# An antibody Fv against an actinomycete glutaredoxin

The Fv covers a charged patch on a glutaredoxin from Actinomycetes, made up of one face of a helix, the glycine- and arginine-rich loop that follows it, and a few neighbouring side chains. Nothing here has been measured: all structures and effects on binding are a model's predictions.

Target: MGEIVLYGADWCGDCRRAKAWLREHEVPFTEVDVEHDDAARDRAVEIAGGRRNIPVIVLPDGQVLVEPTNVQLAAAVNG

Starting Fv: VH: EVQLQQSGPELVKPGASVKISCKASGYTFTKYTMNWVKQSPEKSLEWIGEMITSTGFTTYNQNFKAKATLTVDQSSSTAYMQLKSLTSEDSAVYYCARTPLEFSPKLNYAMDVWGTGTTVTVSS VL: DIQMTQSPASLSASVGATVTITCRTSENIRDYLAWYQQRQGKSPQLLVYAADNLADGVPSRFSGSGSGTQYSLKINSLQSEDVARYYCQHSYTTPYTFGGGTQLEIK

Computed backbone of the complex, before any changes:
Amino acid sequence: MGEIVLYGADWCGDCRRAKAWLREHEVPFTEVDVEHDDAARDRAVEIAGGRRNIPVIVLPDGQVLVEPTNVQLAAAVNG
Amino acid sequence: EVQLQQSGPELVKPGASVKISCKASGYTFTKYTMNWVKQSPEKSLEWIGEMITSTGFTTYNQNFKAKATLTVDQSSSTAYMQLKSLTSEDSAVYYCARTPLEFSPKLNYAMDVWGTGTTVTVSS
Amino acid sequence: DIQMTQSPASLSASVGATVTITCRTSENIRDYLAWYQQRQGKSPQLLVYAADNLADGVPSRFSGSGSGTQYSLKINSLQSEDVARYYCQHSYTTPYTFGGGTQLEIK
Repeated sequence: MGEIVLYGADWCGDCRRAKAWLREHEVPFTEVDVEHDDAARDRAVEIAGGRRNIPVIVLPDGQVLVEPTNVQLAAAVNG
Repeated sequence: EVQLQQSGPELVKPGASVKISCKASGYTFTKYTMNWVKQSPEKSLEWIGEMITSTGFTTYNQNFKAKATLTVDQSSSTAYMQLKSLTSEDSAVYYCARTPLEFSPKLNYAMDVWGTGTTVTVSS
Repeated sequence: DIQMTQSPASLSASVGATVTITCRTSENIRDYLAWYQQRQGKSPQLLVYAADNLADGVPSRFSGSGSGTQYSLKINSLQSEDVARYYCQHSYTTPYTFGGGTQLEIK
């Protein structure tokens, strides 16, 4: 089982909600800061297909979730 | 002063191609994406696509994917849009417009500066 | 695609009046909403971003409000230079889409 990558920013409420869910369910992830890293910013927008919505969450199988609800996140992690 | 200066009007025949330029000045080109927007009487304003100017990554409106090609020359801070296989339906005013490329708590993802506009007229 | 329904299509009001233009969206766009002003023969200019943030240099008589699927642009103390066409636009998902516009006239 590979590790989830979460592109986000500290001020982002949806990012905090998604991280809280991942931590509560003991799902490991790497956080990437898109606010202070131009390359990470550009990469997150490219992964999201041009959208400026965060969090952008990449699962180990390559599935991409953009601004997911906890229900969507649970479905992707458990599926 | 931030400016997006577009190339002049085009009068072209059906089936031809045109390439419109948009020269940026007064700001750091790679800190903004470049959008292109069509203005016609029938459909008012339509977003054509958006480019990350530092990498060239482009997102197109599906309706324009076969019509428009967006490119950029970073060294001259110039964005381009090529329109191909022109018909009378392509007659419009075309704008370039920049959008901040940063994640912001203010959600400032609007087109904050627009180009001067380029009128394309496709003769019948 | 997210539909942007703007109303009214046109309106006429006296100098000094307060007017409101509305923009209804087919989906929740989470405040990714901008308002533009386009004077006759000119390029559009940004008035409001993120639903309620006034762009730099825009007179304070303009204001934006709303959330979810319904947003408004308000112009207090209408002035003659406010004659223009006004557009809402969302940037929530691609493609970005615009409202059909509202033509404002002074009577």

Binder residues carry HC or LC for heavy or light chain, and residues without a prefix are the target's. Numbering is sequential along each chain and follows no antibody scheme.

In the starting model, CDR-H2 lies along Asp42, Val45 and Glu46 of the helix. From CDR-H3, HC Phe103 settles among Val34, Arg41, Ala44, Val45, Arg52 and Ile54. Arg52 also forms a salt bridge with HC Glu50, while the light chain meets Asp14, Arg51, Asn53 and Glu67. Each round edits the best design so far, the parent sequence, and is compared with it.

## The arginine loop and the adjoining helix

Round 1, LC Thr93Ile in CDR-L3, ranks about level with the parent sequence and is not kept. The threonine rests against Arg51, whereas isoleucine only grazes it. Elsewhere, a hydrogen bond to Arg41 appears and one to Glu67 disappears.

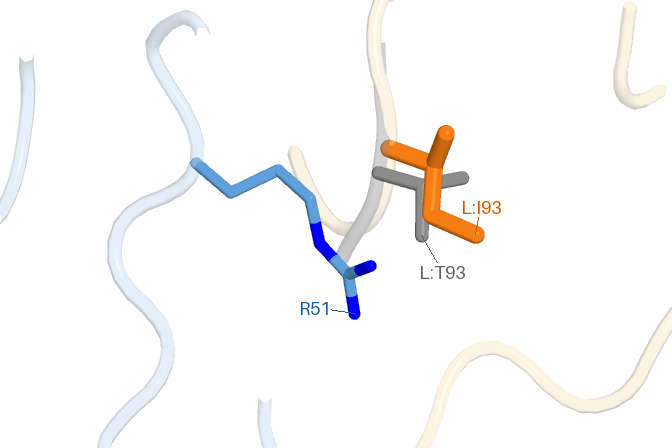
LC Thr93Ile beside Arg51, with the old side chain gray, the new one orange and target residues blue. Throughout, dashed lines are the polar contacts of just the one model drawn; only those that persist from model to model count as bonds in the text.

Round 2 tries HC Ile52Lys in CDR-H2, and predicted binding is far weaker. The isoleucine lies against Val45, and the variant cannot be placed reliably. Burying a charge against that nonpolar spot is a plausible cost.

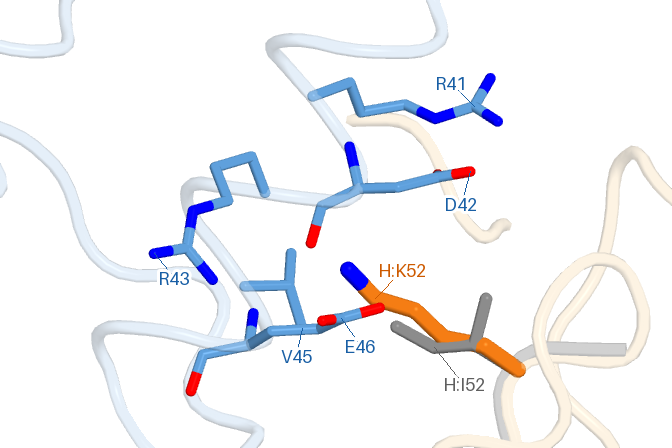
HC Ile52Lys laid onto the earlier pose, near Asp42, Val45 and Glu46.

In round 3, HC Thr33Ser in CDR-H1 is predicted to bind better and joins the parent sequence. Serine keeps the hydrogen bond to Arg52, and the backbone of HC Thr30 gains one to Arg41. Shedding a methyl group may let the loop settle more comfortably while the hydroxyl does the same job.

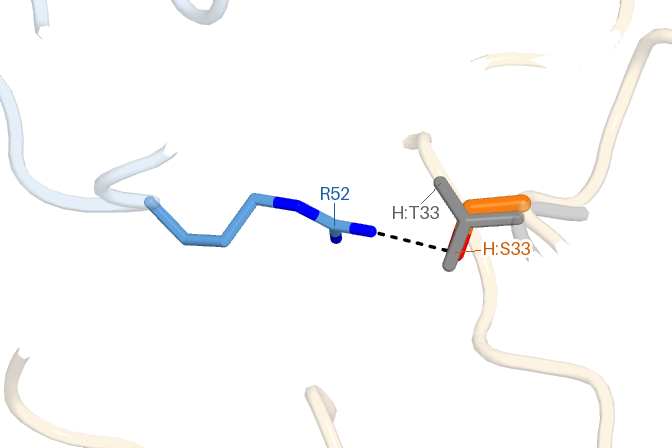
HC Thr33Ser beside Arg52.

Round 4, HC Leu101Arg in CDR-H3, ranks worse. Leucine leans on Arg41; arginine keeps that contact and adds a backbone hydrogen bond to it and a salt bridge to Asp42. However, it also brings positive charge close to Arg41, and the HC Thr30 hydrogen bond goes. These costs may outweigh the new pairing.

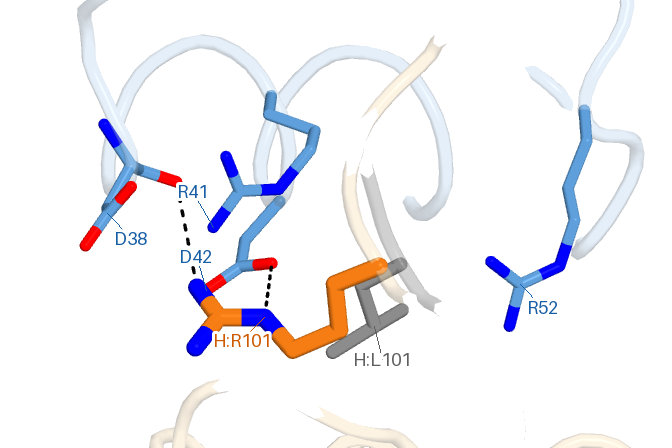
HC Leu101Arg among Asp38, Arg41, Asp42 and Arg52.

With HC Phe57Leu in CDR-H2, round 5 comes out far behind in the prediction. Both side chains touch Glu46 and Gly49, and the small shifts elsewhere do not explain so large a drop. Perhaps a flat ring covers the end of the helix better than a branched chain can.

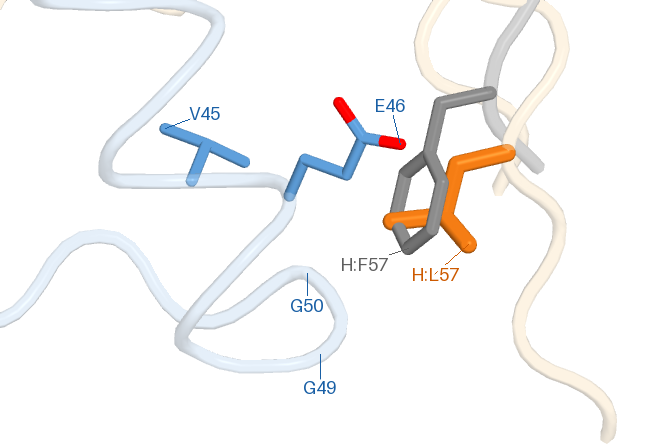
HC Phe57Leu near Val45, Glu46, Gly49 and Gly50.

## Around Arg41 and the light-chain edge

Round 6 combines HC Leu101Met with LC Tyr32Arg/Thr94Val and outperforms the parent sequence in silico, so all three edits carry forward. The flexible, uncharged methionine extends leucine's contact with Arg41 to Asp42 and Val45. In CDR-L1, LC Arg32 trades tyrosine's hydrogen bond to Asn53 for a salt bridge with Glu67. LC Val94, like the threonine, only skims the target loop. The first two edits offer plausible reasons, but neither is tested alone.

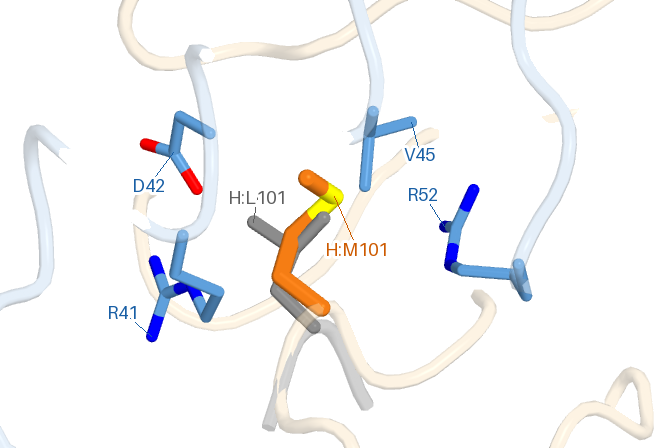
HC Leu101Met with Arg41, Asp42, Val45 and Arg52.

Round 7 combines HC Thr59Ala/Glu102Asp with LC Tyr92Arg and is predicted to bind worse. Alanine loses threonine's hydrogen bond to the Gly49 backbone. HC Asp102 pairs with Arg41, which the glutamate hardly reached, but sits near Asp38. LC Arg92 pairs with Glu67, but swaps a backbone hydrogen bond to Arg51 for a close approach of like charges. Each new salt bridge thus brings a possible repulsion, though the blame cannot be apportioned.

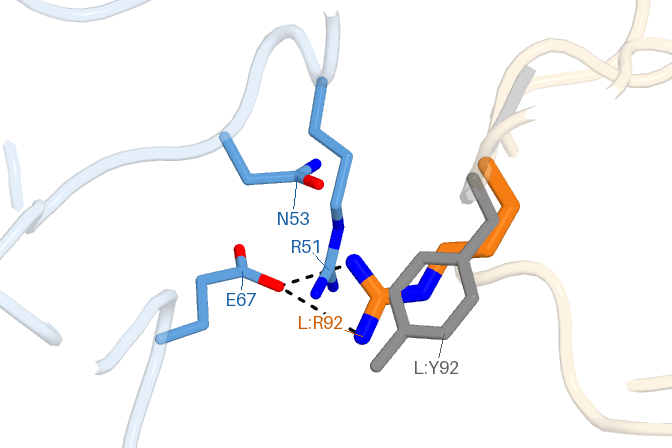
LC Tyr92Arg with Arg51, Asn53 and Glu67.

In round 8, HC Ser54Tyr/Phe103Trp with LC Arg30Tyr ranks far worse. In the parent sequence, HC Ser54 hydrogen-bonds to Asp42, HC Phe103 fills the pocket around Val34 and Ile54, and LC Arg30 pairs with Asp14 and Glu67. The variant has no dependable structure, so crowding and lost charge pairing are only guesses.

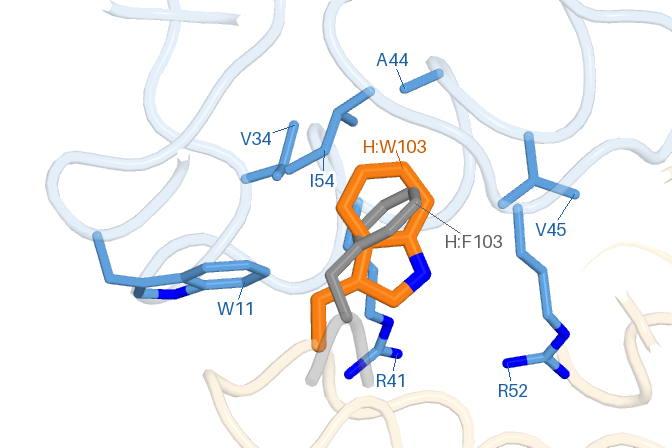
HC Phe103Trp among Trp11, Val34, Arg41, Val45, Arg52 and Ile54.

Round 9, LC Tyr96Arg in CDR-L3, gives stronger predicted binding and is kept. The local contacts do not explain this: tyrosine's hydrogen bond to the Gly50 backbone is lost, and the arginine lies near the like-charged Arg52. The benefit may be indirect, as HC Thr55 gains a hydrogen bond to Glu46, LC Tyr92 gains one to Glu67, and LC Val94 closes on Gly50, although light-chain contacts with Arg51 fall away.

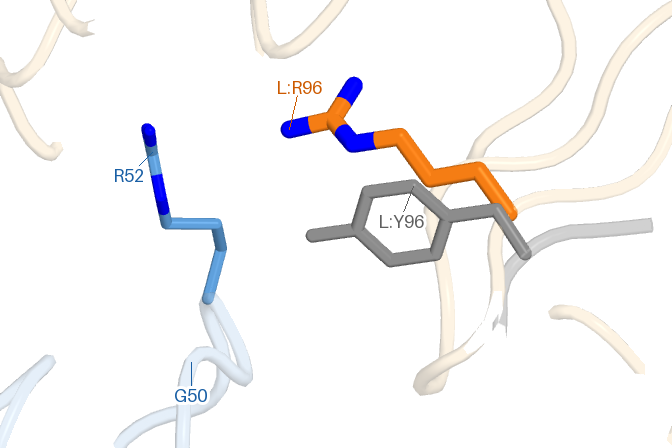
LC Tyr96Arg near Gly50 and Arg52.

## The end of the helix and the Ile54 pocket

Round 10, HC Thr55Ser in CDR-H2, leaves the ranking essentially unchanged, and the parent sequence stands. Serine preserves the hydrogen bond to Glu46 but loses threonine's packing against it, which HC Ile52 takes up. The methyl group seems dispensable.

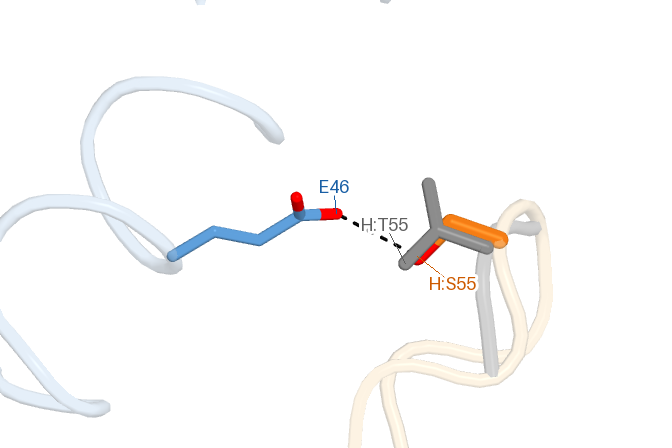
HC Thr55Ser beside Glu46.

HC Thr59Leu/Leu107Tyr/Tyr109Asp, in round 11, underperforms in silico. HC Leu59 makes firmer contact with Gly49 and Gly50 than the threonine does. HC Tyr107, replacing a leucine with no steady contact, reaches Trp11, Arg52 and Ile54 and hydrogen-bonds to the Ile54 backbone. HC Asp109 still touches Arg52 but forms no salt bridge. Losing the ring beside Arg52, along with hydrogen bonds to Glu46 and Glu67 elsewhere, may cost more than the added contacts return.

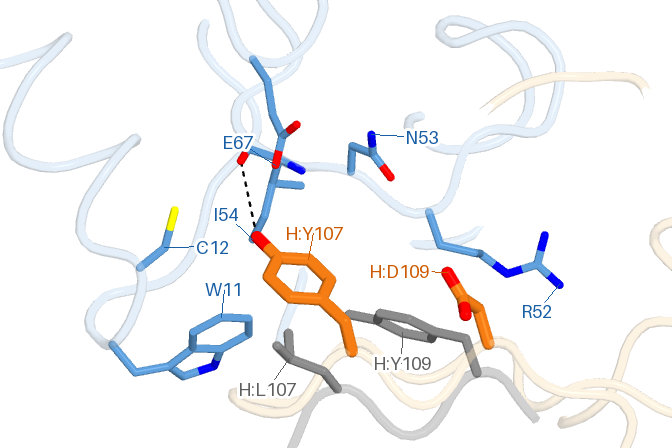
HC Leu107Tyr/Tyr109Asp with Trp11, Arg52, Asn53 and Ile54.

Round 12 tries HC Phe57Tyr, which roughly ties with the parent sequence and is not adopted. Tyrosine stays against Glu46 but gives up Gly49. Since leucine kept both contacts and ranked far worse, the aromatic ring itself appears to matter.

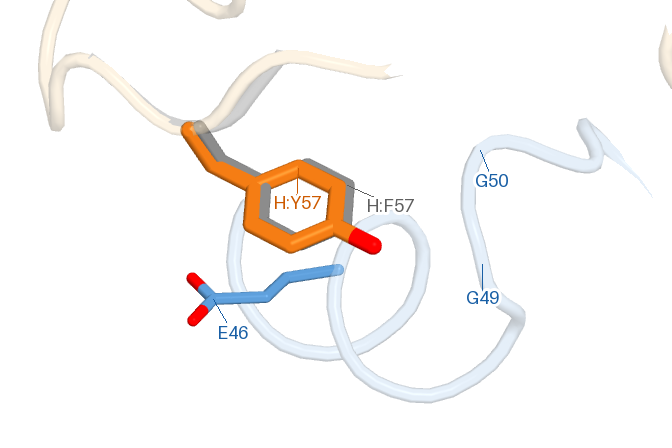
HC Phe57Tyr near Glu46, Gly49 and Gly50.

In round 13, HC Phe103Tyr with LC Tyr92Asn/Val94Phe is predicted to bind far worse. The edits add a hydroxyl to the pocket residue, shorten the side chain that hydrogen-bonds to Glu67, and enlarge the one against Gly50. Any of these could hurt, and the modelled complex is too uncertain to tell which.

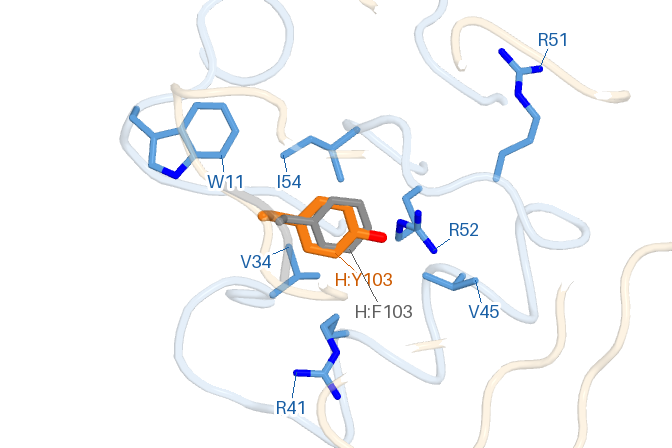
HC Phe103Tyr among Trp11, Val34, Arg41, Val45, Arg52 and Ile54.

## The helix face from Asp38 to Glu46

Round 14, HC Lys31Ser in CDR-H1, makes no appreciable difference to predicted binding, so lysine stays. It pairs with Asp38 but also lies near Arg41, while serine merely brushes Arg41. Removing an attraction and a repulsion together may simply cancel out.

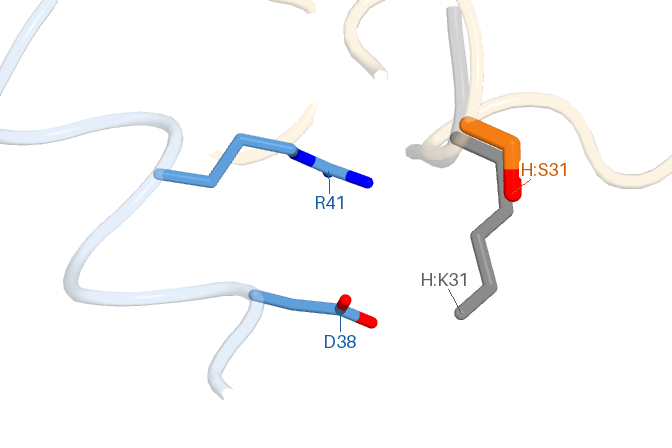
HC Lys31Ser with Asp38 and Arg41.

HC Ile52Leu, in round 15, ranks on a par with the parent sequence and is not carried forward. Leucine keeps isoleucine's contacts with Asp42 and Val45 and adds Glu46, while HC Met101 loses touch with Val45. Set beside the lysine result, this suggests that nonpolar character matters more here than branching.

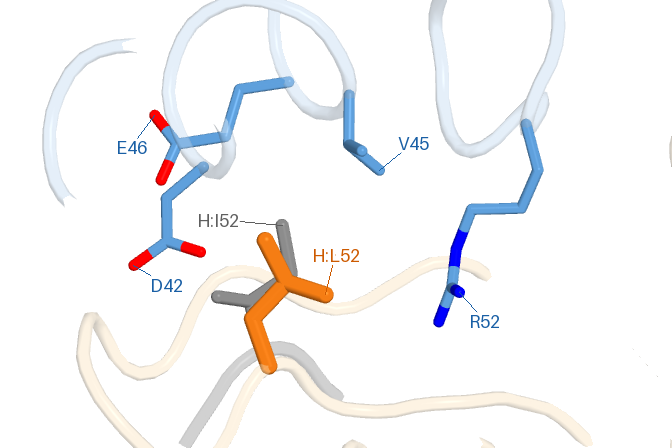
HC Ile52Leu with Asp42, Val45, Glu46 and Arg52.

## Arg52 and the surface under CDR-H3

Round 16 joins HC Glu50Asp/Tyr109Met to LC Arg32Gly and falls far behind in the prediction. In the parent sequence, HC Glu50 pairs with Arg52, HC Tyr109 lies against that same arginine, and LC Arg32 pairs with Glu67. No trustworthy pose emerges for the variant. A shorter acid, a missing ring and a deleted charge could each contribute.

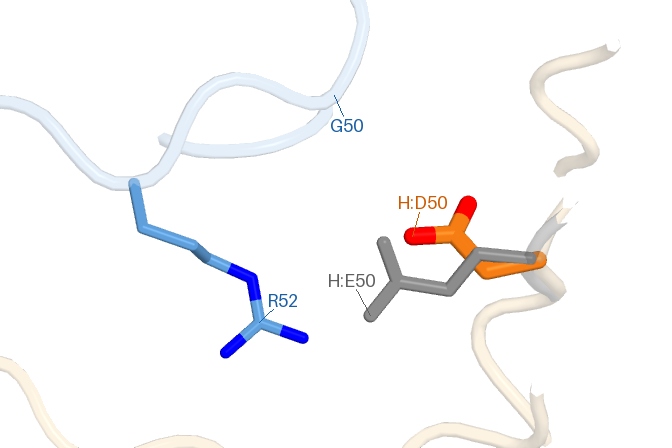
HC Glu50Asp laid onto the earlier pose, near Gly50 and Arg52.

With HC Thr59Asn/Phe103Ser/Pro105Tyr in round 17, predicted binding is much weaker. HC Thr59 has only glancing contacts in the parent sequence, but HC Phe103 fills the pocket and HC Pro105 rests on Trp11. Serine would probably leave a cavity, and losing proline might reshape CDR-H3, though the model cannot place this variant with confidence.

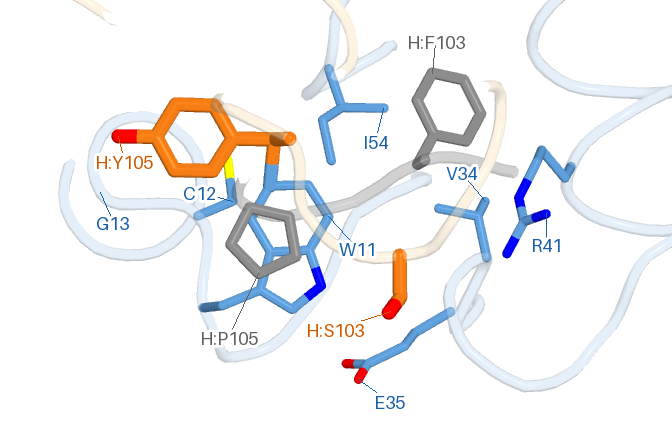
HC Phe103Ser/Pro105Tyr with Trp11, Val34, Arg41 and Ile54.

Round 18, HC Phe103Ile, comes out about even, and phenylalanine is retained. Isoleucine keeps Val34, Arg41 and Ile54, picks up Trp11, and lets go of Val45 and Arg52. The pocket apparently accepts a sizeable nonpolar side chain without requiring a ring.

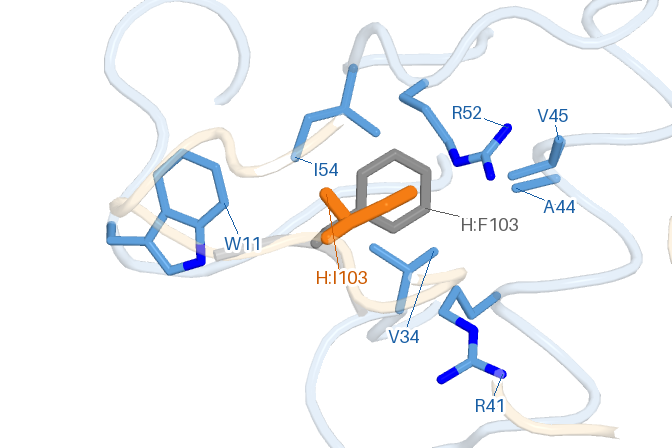
HC Phe103Ile among Trp11, Val34, Arg41, Val45, Arg52 and Ile54.

## The whole interface

The best design is the parent sequence established in round 9, carrying HC Thr33Ser/Leu101Met and LC Tyr32Arg/Thr94Val/Tyr96Arg. It ranks far better than the starting Fv, and its interface is predicted with confidence.

Final Fv: VH: EVQLQQSGPELVKPGASVKISCKASGYTFTKYSMNWVKQSPEKSLEWIGEMITSTGFTTYNQNFKAKATLTVDQSSSTAYMQLKSLTSEDSAVYYCARTPMEFSPKLNYAMDVWGTGTTVTVSS VL: DIQMTQSPASLSASVGATVTITCRTSENIRDRLAWYQQRQGKSPQLLVYAADNLADGVPSRFSGSGSGTQYSLKINSLQSEDVARYYCQHSYTVPRTFGGGTQLEIK

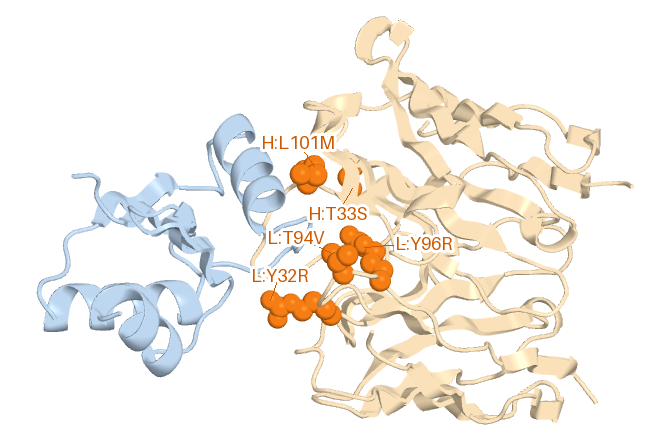
The final complex, with the target pale blue, the binder pale orange and side chains that differ from the start as orange spheres.

Along the helix, the predictions favor uncharged packing: isoleucine or leucine at HC 52, an aromatic ring at HC 57, and methionine at HC 101, though that edit was only tried in combination. Small hydroxyl side chains at HC 54 and HC 55 meet Asp42 and Glu46. The pocket takes phenylalanine or isoleucine at HC 103. Designs with tryptophan, tyrosine or serine there rank far worse, but all carry other edits too.

Around Arg52, the favored arrangement is serine at HC 33, glutamate at HC 50 and tyrosine at HC 109. On the light chain, arginines at LC 30 and LC 32 complement the acidic patch of Asp14 and Glu67, supported by LC Tyr92. Arginine is also favored at LC 96, for reasons that remain unclear.

The predictions argue against lysine at HC 52, leucine at HC 57, and replacing several of the partners of Arg52 and Glu67 at once. Because acids and bases sit side by side on this target, a new salt bridge deserves caution when it also brings like charges together, as arginine does at HC 101.